Q: The target is a YueH-like family protein: MKIRQSTSENYSARVFIYENKKEGFFVVSIPDLYWSLQINEDLYGEALTEHLVMHLFNVVDEEEAEVLALRITHWLQEV

The starting antibody Fv, its heavy (HC) and light (LC) chains each numbered sequentially, is: VH: QVQLVQSGAEVKKPGASVKVSCKAFGYTFTDQNMHWVRQAPGQGLEWVGWINTENGRTNYAQKFQGRVTMTRDTSISTAYMELSRLRSDDTAVYYCARDAEDGPGFDIWGQGTMVTVSS VL: DIQMTQSPSSVSASVGDRVTIACRASESIMRDVNWYQQRPGKAPQLLIYAASILHSGVPSRFSGSGSGTDFTLTINSLQPEDFATYYCQQGLTRPSTFGGGTKLEIK

The predicted pose of the binder on its target:
């Protein structure tokens, strides 16, 4: 399990990344934002980022959601 | 301090191979993927490929597919790039660069390795 | 592949000037653009990521903007150490691609 720190003007939170290699998915959890998402390992790049933005809108504003989604995409993306 | 230290300059003849090393210091090597980027003299930056330092998976730019091999040895925190069947237009500085900790982009670069291919 | 087109290819400016460098992607890359500074004989250094976020330790005279296909890097009040070559990069899709570079020279 990987732990990353995301900090912006309006929040600072640890991002917990669990990988289930056997079942082929990730779980990304941000407890300080009361947010988590299960992500199929086949989702990557632009599609992953767009997916993350759509789910992050509920907990941060649009600009922050885009930046956080890019950070998470970067942290998850193998290729 | 976080840094990437590369092997020294190489002079090769056409048709030979070169293997460049990149040793990581000051961070957990398997936490960040490693990219290789080259720069021909007086030219811009060209992405060669990357390796997942944890599991060893790779992805190469199409123009290098079949000639480049990227590997790593996690026991010594070192990534490698081997380029085969060298030609004169492979003359460049080859950089390793890691994925940034805090977002996209490459936050730490090696000092570069000059590879000269000449007849 | 996504092409990144930088303009101008070179610019001459004086200390204290404001300079703007443009980068255009051949298709939408959202805001996934990074900017690098490369001084002669040195490795590139990350300035900006996600189009507008300053990397740690980068002076506030650097700023970036843009989304979709059109992006800019702005340097306010140029300093002597800012005379270098600047590159944009997209990393959203593979292969990662760089702009052709903009050489900023002292006038």
């Amino acid at each position: 399990m990987k732990i990353r720190q995301s900090t912006s003007e309006n929040y600072s939170a640890r991002v917990f990344i669990y990988e289930n290699k056997k079942e082929g998915f990730f779980v990304v959890s941000i407890p300080d934002l009361y947010w988590s998402l299960q992500i199929n390992e086949d989702l990557y790049g632009e599609a992953l980022t767009e997916h993350l933005v759509m789910h992050l809108f509920n907990v941060v504003d649009e600009e922050e959601a885009e930046v956080l989604a890019l950070r998470i995409t970067h942290w998850l993306q193998e290729v | 301090q976080v840094q990437l230290v590369q092997s020294g300059a190489e002079v090769k003849k056409p048709g030979a191979s070169v293997k460049v090393s990149c040793k990581a210091f000051g961070y957990t090597f398997t936490d960040q993927n490693m990219h290789w980027v080259r720069q021909a003299p007086g030219q811009g930056l060209e992405w060669v490929g990357w390796i997942n330092t944890e599991n060893g998976r790779t992805n190469y730019a199409q123009k290098f597919q079949g000639r480049v091999t990227m590997t790593r040895d996690t026991s010594i925190s070192t990534a490698y790039m081997e380029l085969s069947r060298l030609r004169s237009d492979d003359t460049a500085v080859y950089y390793c660069a890691r994925d940034a900790e805090d977002g996209p982009g490459f936050d730490i670069w090696g000092q570069g390795t000059m590879v000269t291919v000449s007849s | 592949d996504i092409q990144m087109t930088q303009s101008p290819s070179s610019v001459s400016a004086s200390v204290g000037d404001r300079v703007t460098i443009a980068c255009r992607a051949s298709e939408s890359i959202m805001r996934d653009v990074n900017w690098y500074q490369q001084r002669p004989g040195k490795a590139p250094q990350l300035l900006i990521y996600a189009a507008s976020i300053l990397h740690s330790g980068v002076p506030s005279r650097f700023s970036g903007s843009g989304s979709g296909t059109d992006f800019t890097l702005t340097i306010n009040s140029l300093q002597p150490e800012d005379f270098a070559t600047y590159y944009c990069q997209q990393g959203l899709t593979r292969p990662s691609t760089f702009g052709g570079g903009t050489k900023l020279e002292i006038k």

A: All structures and binding effects here are computational predictions, not experimental measurements.

Q: Is the binder with HC p.Gly105Tyr and LC p.Arg31Gly predicted to be weaker or stronger?

A: Weaker, so the starting design remains the current lead. HC Gly105 has no stable contact, but LC Arg31 forms a salt bridge with target Glu66 and rests against Leu70. Glycine can do neither, which may explain the loss, though the mutant cannot be placed reliably.

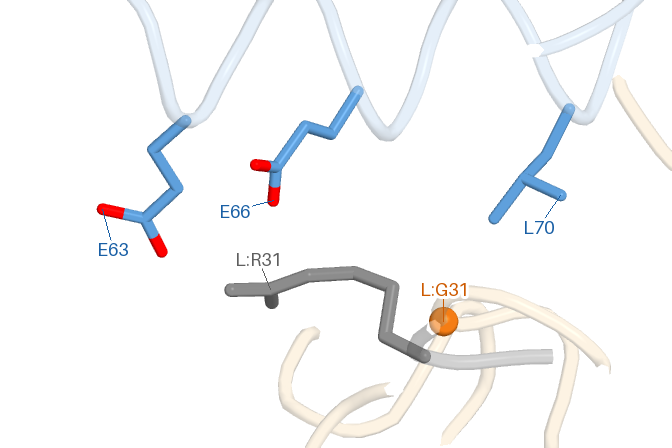
LC p.Arg31Gly near target Glu63, Glu66 and Leu70, with the old side chain gray, the new orange and target residues blue. Here and below, any dashes link polar atoms that lie close in one sampled model; the text goes by what most predictions agree on, which may be fewer bonds.

Q: How does LC p.Asp32Tyr with LC p.Arg94Tyr stack up against the current lead?

A: Behind it on predicted binding. LC Asp32 lies against target Leu70, while LC Arg94 has no consistent partner. The mutant's position is too uncertain for contacts to explain the result.

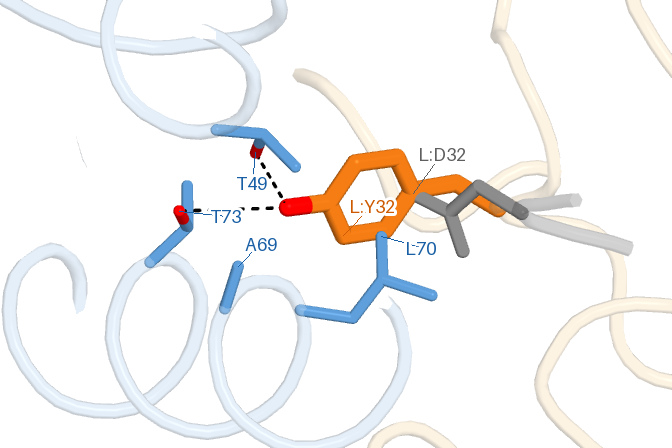
LC p.Asp32Tyr near target Thr49, Ala69, Leu70 and Thr73.

Q: Is binding impaired by HC p.Asp99Leu, HC p.Pro104Gly and LC p.Leu92Tyr?

A: No, it's predicted to be preserved, and the current lead stays. HC Gly104 loses proline's contact with target Leu70, which the larger LC Tyr92 now reaches. The binder shifts, gaining hydrogen bonds from HC Asn33 and His35 to target Glu78 but losing one to target Arg71, so the changes may cancel.

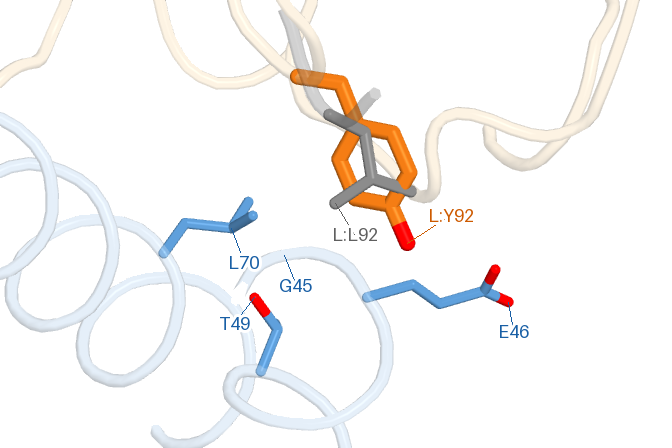
LC p.Leu92Tyr near target Gly45, Glu46, Thr49 and Leu70.

Q: Weaker or stronger with HC p.Gly103Ser, HC p.Pro104Gly and LC p.Gly91Ser?

A: Weaker, by prediction. The original glycines only graze target Arg71 and Gln77, while HC Pro104 meets target Leu70. Exchanging glycines and proline could reshape the loops, but no dependable model of the complex confirms this.

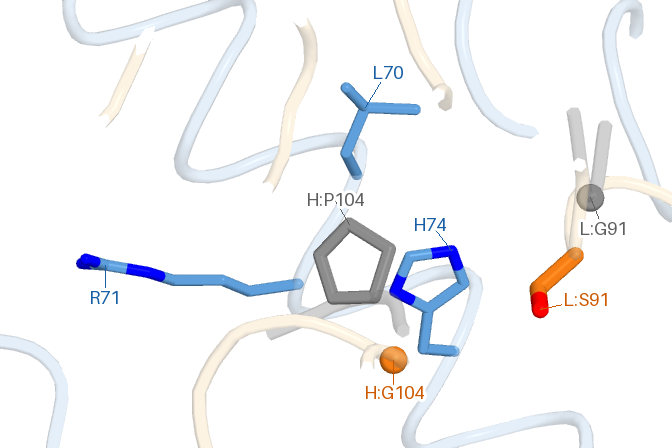
HC p.Pro104Gly and LC p.Gly91Ser near target Leu70, Arg71 and His74.

Q: How does HC p.Asn33Ala with HC p.Asp99Thr compare with the current lead?

A: Far ahead in predicted binding, and it becomes the current lead. HC Asn33 hardly reaches target Glu78 and HC Asp99 has no stable contact, whereas both new residues pack against that glutamate, and the threonine hydrogen-bonds to it. Trading a negative charge for a hydroxyl beside an acid plausibly helps, though neither replacement is tested alone. Elsewhere, HC Arg57 gains a salt bridge to target Glu19, and backbone hydrogen bonds form with target Lys2 and Gln77.

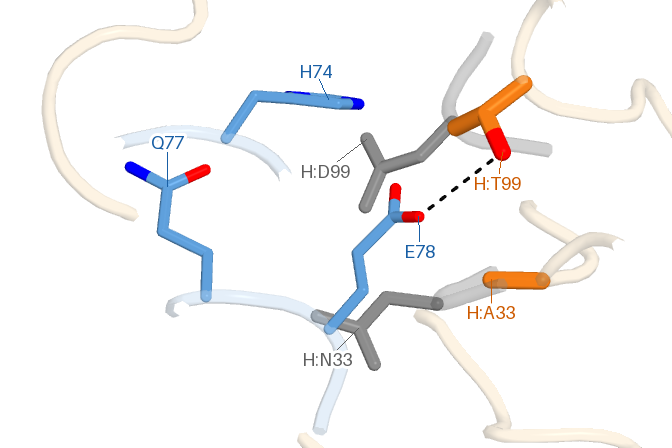
HC p.Asp99Thr and HC p.Asn33Ala near target His74, Gln77 and Glu78.

Q: Do HC p.Thr30Ile, HC p.Ala33Val and HC p.Asn52Asp impair binding?

A: Yes, severely, in the prediction. HC Thr30 hydrogen-bonds to target Lys2, while HC Ala33 and Asn52 both engage target Glu78. Extra bulk and negative charge may suit that glutamate poorly, but the mutant's placement is unresolved.

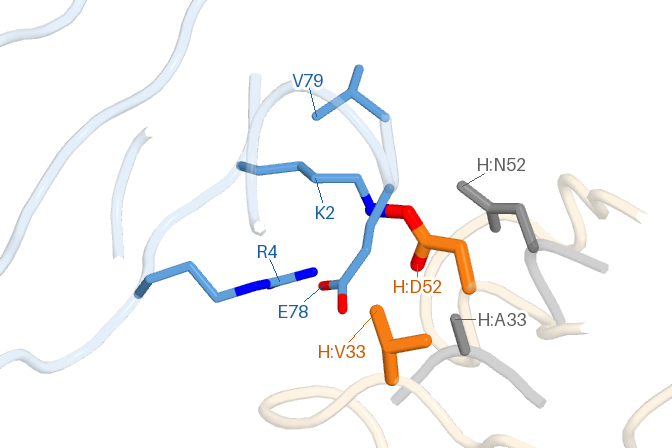
HC p.Asn52Asp and HC p.Ala33Val near target Lys2, Arg4, Glu78 and Val79.

Q: Is the binder weaker or stronger with LC p.Thr93Ile and LC p.Arg94Gly?

A: Much weaker, as modelled. LC Ile93 gives up threonine's packing against target Tyr44, and LC Gly94 loses arginine's packing and hydrogen bond at target Gln77. The salt bridge to target Glu19 also disappears, suggesting the disturbance spreads beyond this loop.

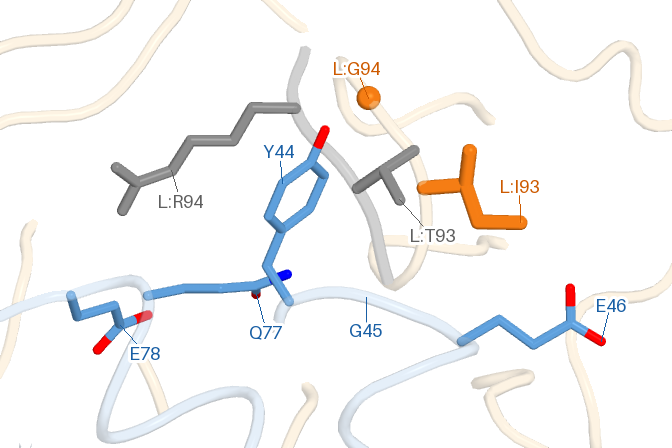
LC p.Thr93Ile and LC p.Arg94Gly near target Tyr44, Glu46 and Gln77.

Q: Where does HC p.Asn55Leu with LC p.Leu92Tyr stand against the current lead?

A: Far behind on computed binding. HC position 55 stays marginal. LC Leu92 fits against target Gly45 and Glu46 and makes a backbone hydrogen bond to Gln77; tyrosine keeps only the Glu46 contact. The ring, tolerated earlier in a shifted complex, may fit this arrangement less well.

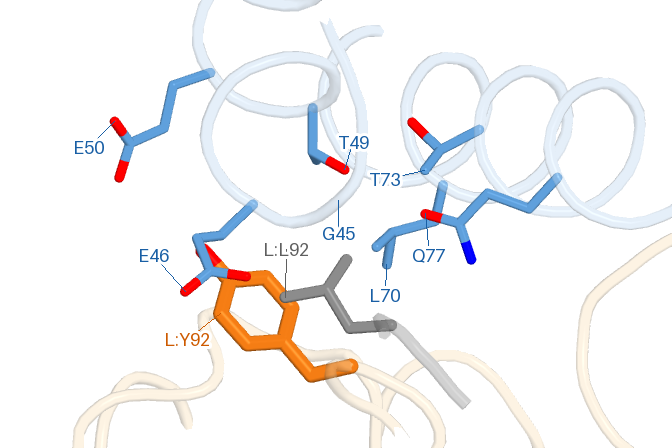
LC p.Leu92Tyr near target Gly45, Glu46, Leu70 and Gln77.

Q: Does binding suffer with HC p.Asp31Tyr and HC p.Trp50Lys?

A: Yes, a large drop is predicted. HC position 31 keeps its backbone hydrogen bond to target Arg4. HC Lys50 trades tryptophan's packing against target Glu78 for a hydrogen bond to the Gln77 backbone, while two LC contacts with that glutamine vanish. Positive charge may be a poor substitute for a broad ring here.

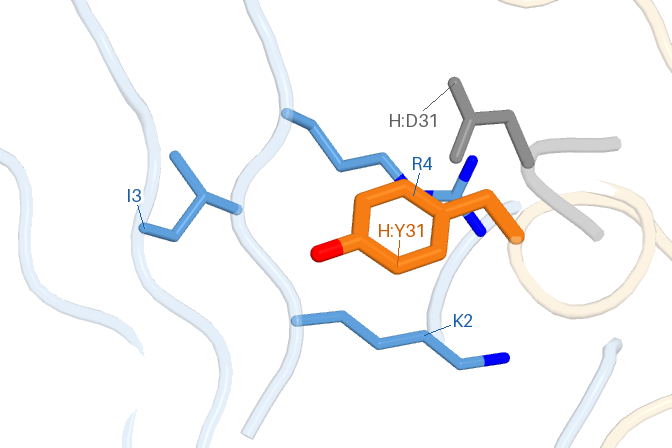
HC p.Asp31Tyr near target Lys2, Ile3 and Arg4.

Q: Weaker or stronger: the binder with HC p.His35Trp and HC p.Asp102Glu?

A: Predicted to be much weaker. Both positions keep their hydrogen bonds, to target Glu78 and Arg71 respectively, and the tryptophan adds packing. LC Arg31 stops packing against target Glu66, but the contacts don't explain so large a loss.

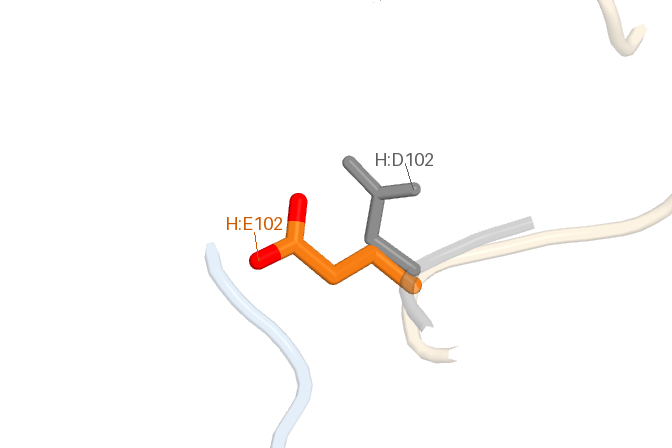
HC p.Asp102Glu, with no target residue close enough to be drawn.

Q: How do HC p.Asn55Asp, HC p.Arg57Lys and LC p.Arg94Tyr together stack up?

A: Far behind the current lead in predicted binding. HC Arg57 pairs with target Glu19 and holds Val79 through packing and a hydrogen bond, despite the like charge of target Lys21 nearby. Lysine keeps none of this, suggesting arginine's reach and shape matter beyond charge. LC Tyr94 also loses the hydrogen bond to target Gln77, and HC Asp55 remains peripheral.

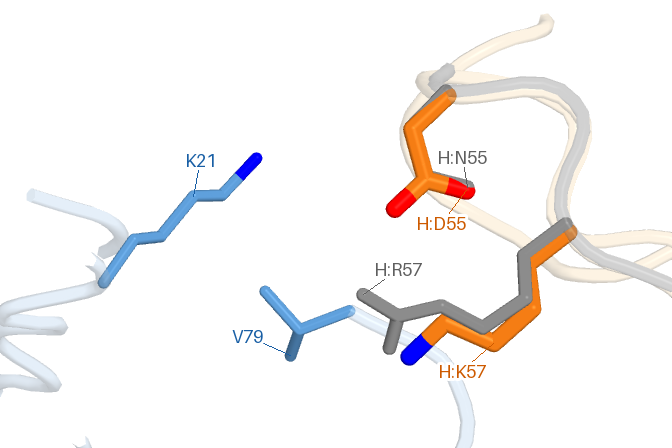
HC p.Arg57Lys and HC p.Asn55Asp near target Lys21 and Val79, with the old binder laid onto the new pose.

Q: Is binding impaired by HC p.Thr30Arg and LC p.Ser28Arg?

A: No, it's expected to be preserved, though neither replacement is kept. HC Arg30 retains the backbone hydrogen bond to target Lys2. LC Arg28 exchanges serine's hydrogen bond to target Glu46 for salt bridges with Glu46 and Glu50. The cost of desolvating and ordering arginine may offset them.

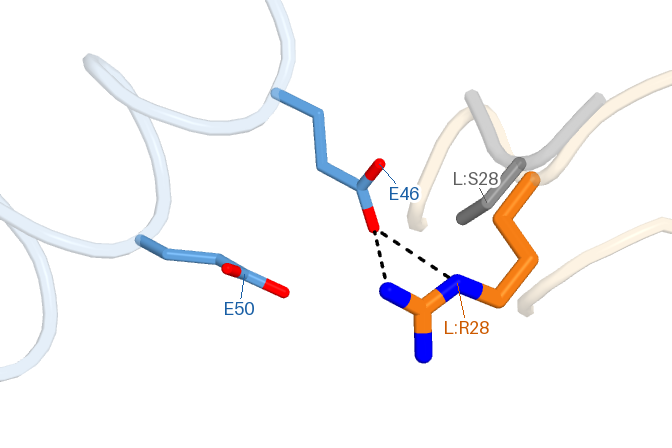
LC p.Ser28Arg near target Glu46 and Glu50.

Q: Do HC p.Pro104Gly and LC p.Arg94Phe make the binder weaker or stronger?

A: Neither, by prediction, so the current lead stands. LC Phe94 still lies against target Gln77, without arginine's hydrogen bond. HC Gly104 loses proline's contact with target His74, but its loop gains backbone hydrogen bonds to target His74 and Trp75 and a salt bridge to Arg71, perhaps compensating.

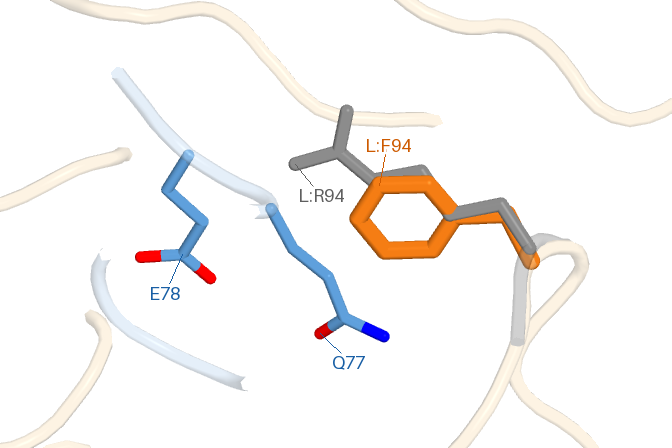
LC p.Arg94Phe near target Gln77 and Glu78.

Q: How does HC p.Asn55Gly with LC p.Thr93Leu fare against the current lead?

A: Behind it on modelled binding. LC Leu93 still meets target Tyr44, and HC Gly55 loses only a glancing touch on target Val79. A lost backbone hydrogen bond between LC Gly91 and target Gln77 may contribute.

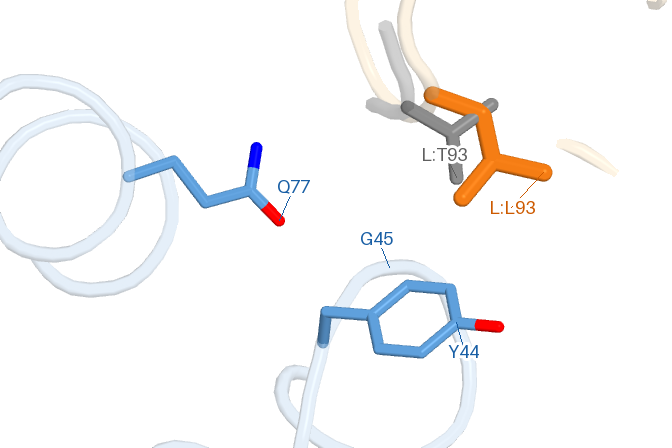
LC p.Thr93Leu near target Tyr44, Gly45 and Gln77.

Q: Do HC p.Thr99Ser, LC p.Leu92Asn and LC p.Arg94His impair binding?

A: Yes, predicted binding falls. HC Ser99 keeps the hydrogen bond to target Glu78 but, lacking threonine's methyl, loses the packing. LC Asn92 hydrogen-bonds to target Glu46 instead of packing there and drops its bond to Gln77, which LC His94 still engages. Polar contacts may not make up for the lost packing.

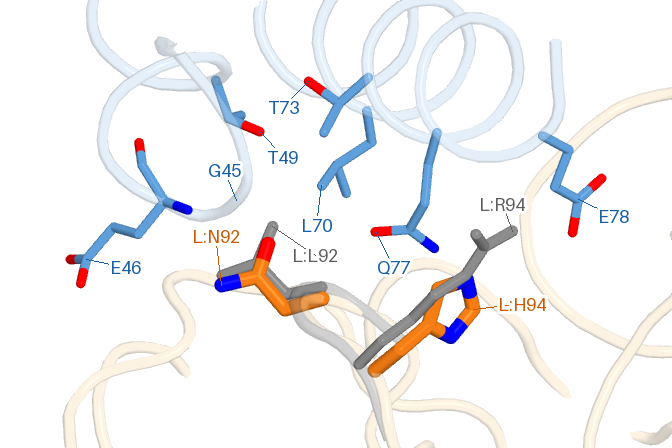
LC p.Leu92Asn and LC p.Arg94His near target Gly45, Glu46, Gln77 and Glu78.

Q: Weaker or stronger with HC p.Trp50Ser, LC p.Ser28Arg and LC p.Arg31Lys?

A: Much weaker, as computed. HC Ser50 loses tryptophan's contact with target Glu78. LC Arg31 bridges target Glu63 and Glu66 and touches Leu70, whereas lysine keeps only the Glu66 bridge. LC Arg28 makes the same salt bridges as when it was tolerated, so the other replacements are likelier causes.

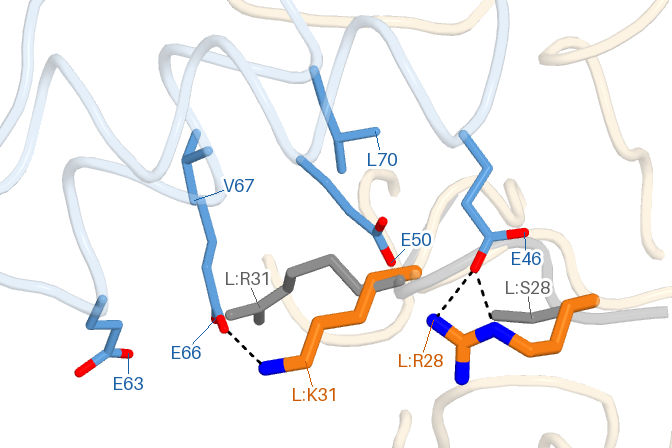
LC p.Arg31Lys and LC p.Ser28Arg near target Glu46, Glu50, Glu63, Glu66 and Leu70.

Q: How does the mutant with HC p.Pro104Asp, LC p.Ile53Leu and LC p.Gly91Met stack up?

A: Ahead in predicted binding, and it becomes the current lead. HC Asp104 leaves target His74 for a salt bridge with Arg71, which HC Asp102 now also pairs with. LC Met91 packs against target His74 while keeping the backbone bond to Gln77, and LC Leu53 preserves the contact with target Val67. Charge pairing and new packing probably help, but their shares can't be separated.

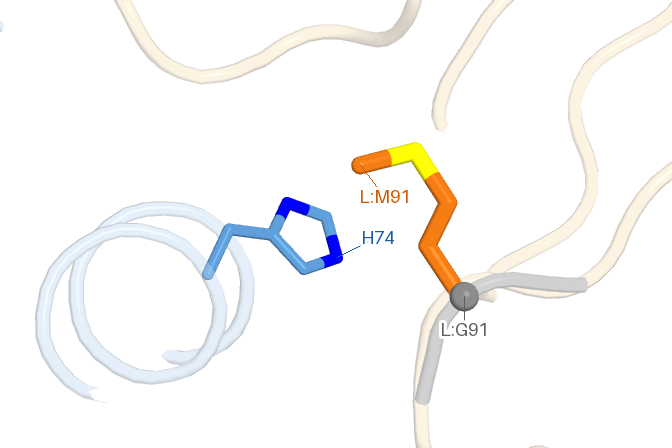
LC p.Gly91Met near target His74.

Q: Which design is best overall?

A: That one, predicted to bind far better than the start. It carries HC p.Asn33Ala, p.Asp99Thr and p.Pro104Asp with LC p.Ile53Leu and p.Gly91Met: VH: QVQLVQSGAEVKKPGASVKVSCKAFGYTFTDQAMHWVRQAPGQGLEWVGWINTENGRTNYAQKFQGRVTMTRDTSISTAYMELSRLRSDDTAVYYCARTAEDGDGFDIWGQGTMVTVSS VL: DIQMTQSPSSVSASVGDRVTIACRASESIMRDVNWYQQRPGKAPQLLIYAASLLHSGVPSRFSGSGSGTDFTLTINSLQPEDFATYYCQQMLTRPSTFGGGTKLEIK

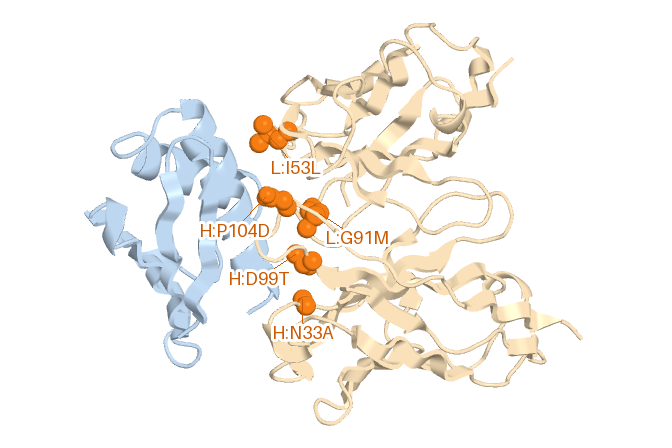
The final complex, target pale blue and binder pale orange, with side chains that differ from the start as orange spheres.

Q: What does this target want from a binder?

A: The predictions favor surrounding target Glu78 with uncharged packing and hydrogen bonds: small HC Ala33, hydroxyl-bearing Thr99, aromatic Trp50, and polar His35 and Asn52. Elsewhere they favor complementary charges, with HC acids at 102 and 104 for target Arg71, HC Glu54 for target Lys2, HC Arg57 for target Glu19, and LC Arg31 for target Glu63 and Glu66. Nonpolar LC Met91 and Leu92 cover target His74 and Gly45 and, with LC Arg94, hold target Gln77.

They disfavor mutants that replace HC Trp50, swap HC Arg57 or LC Arg31 for lysine, or add bulk at HC Ala33 or His35, and extra salt bridges guarantee no gain. Since replacements always come in groups, each single-position preference remains an inference.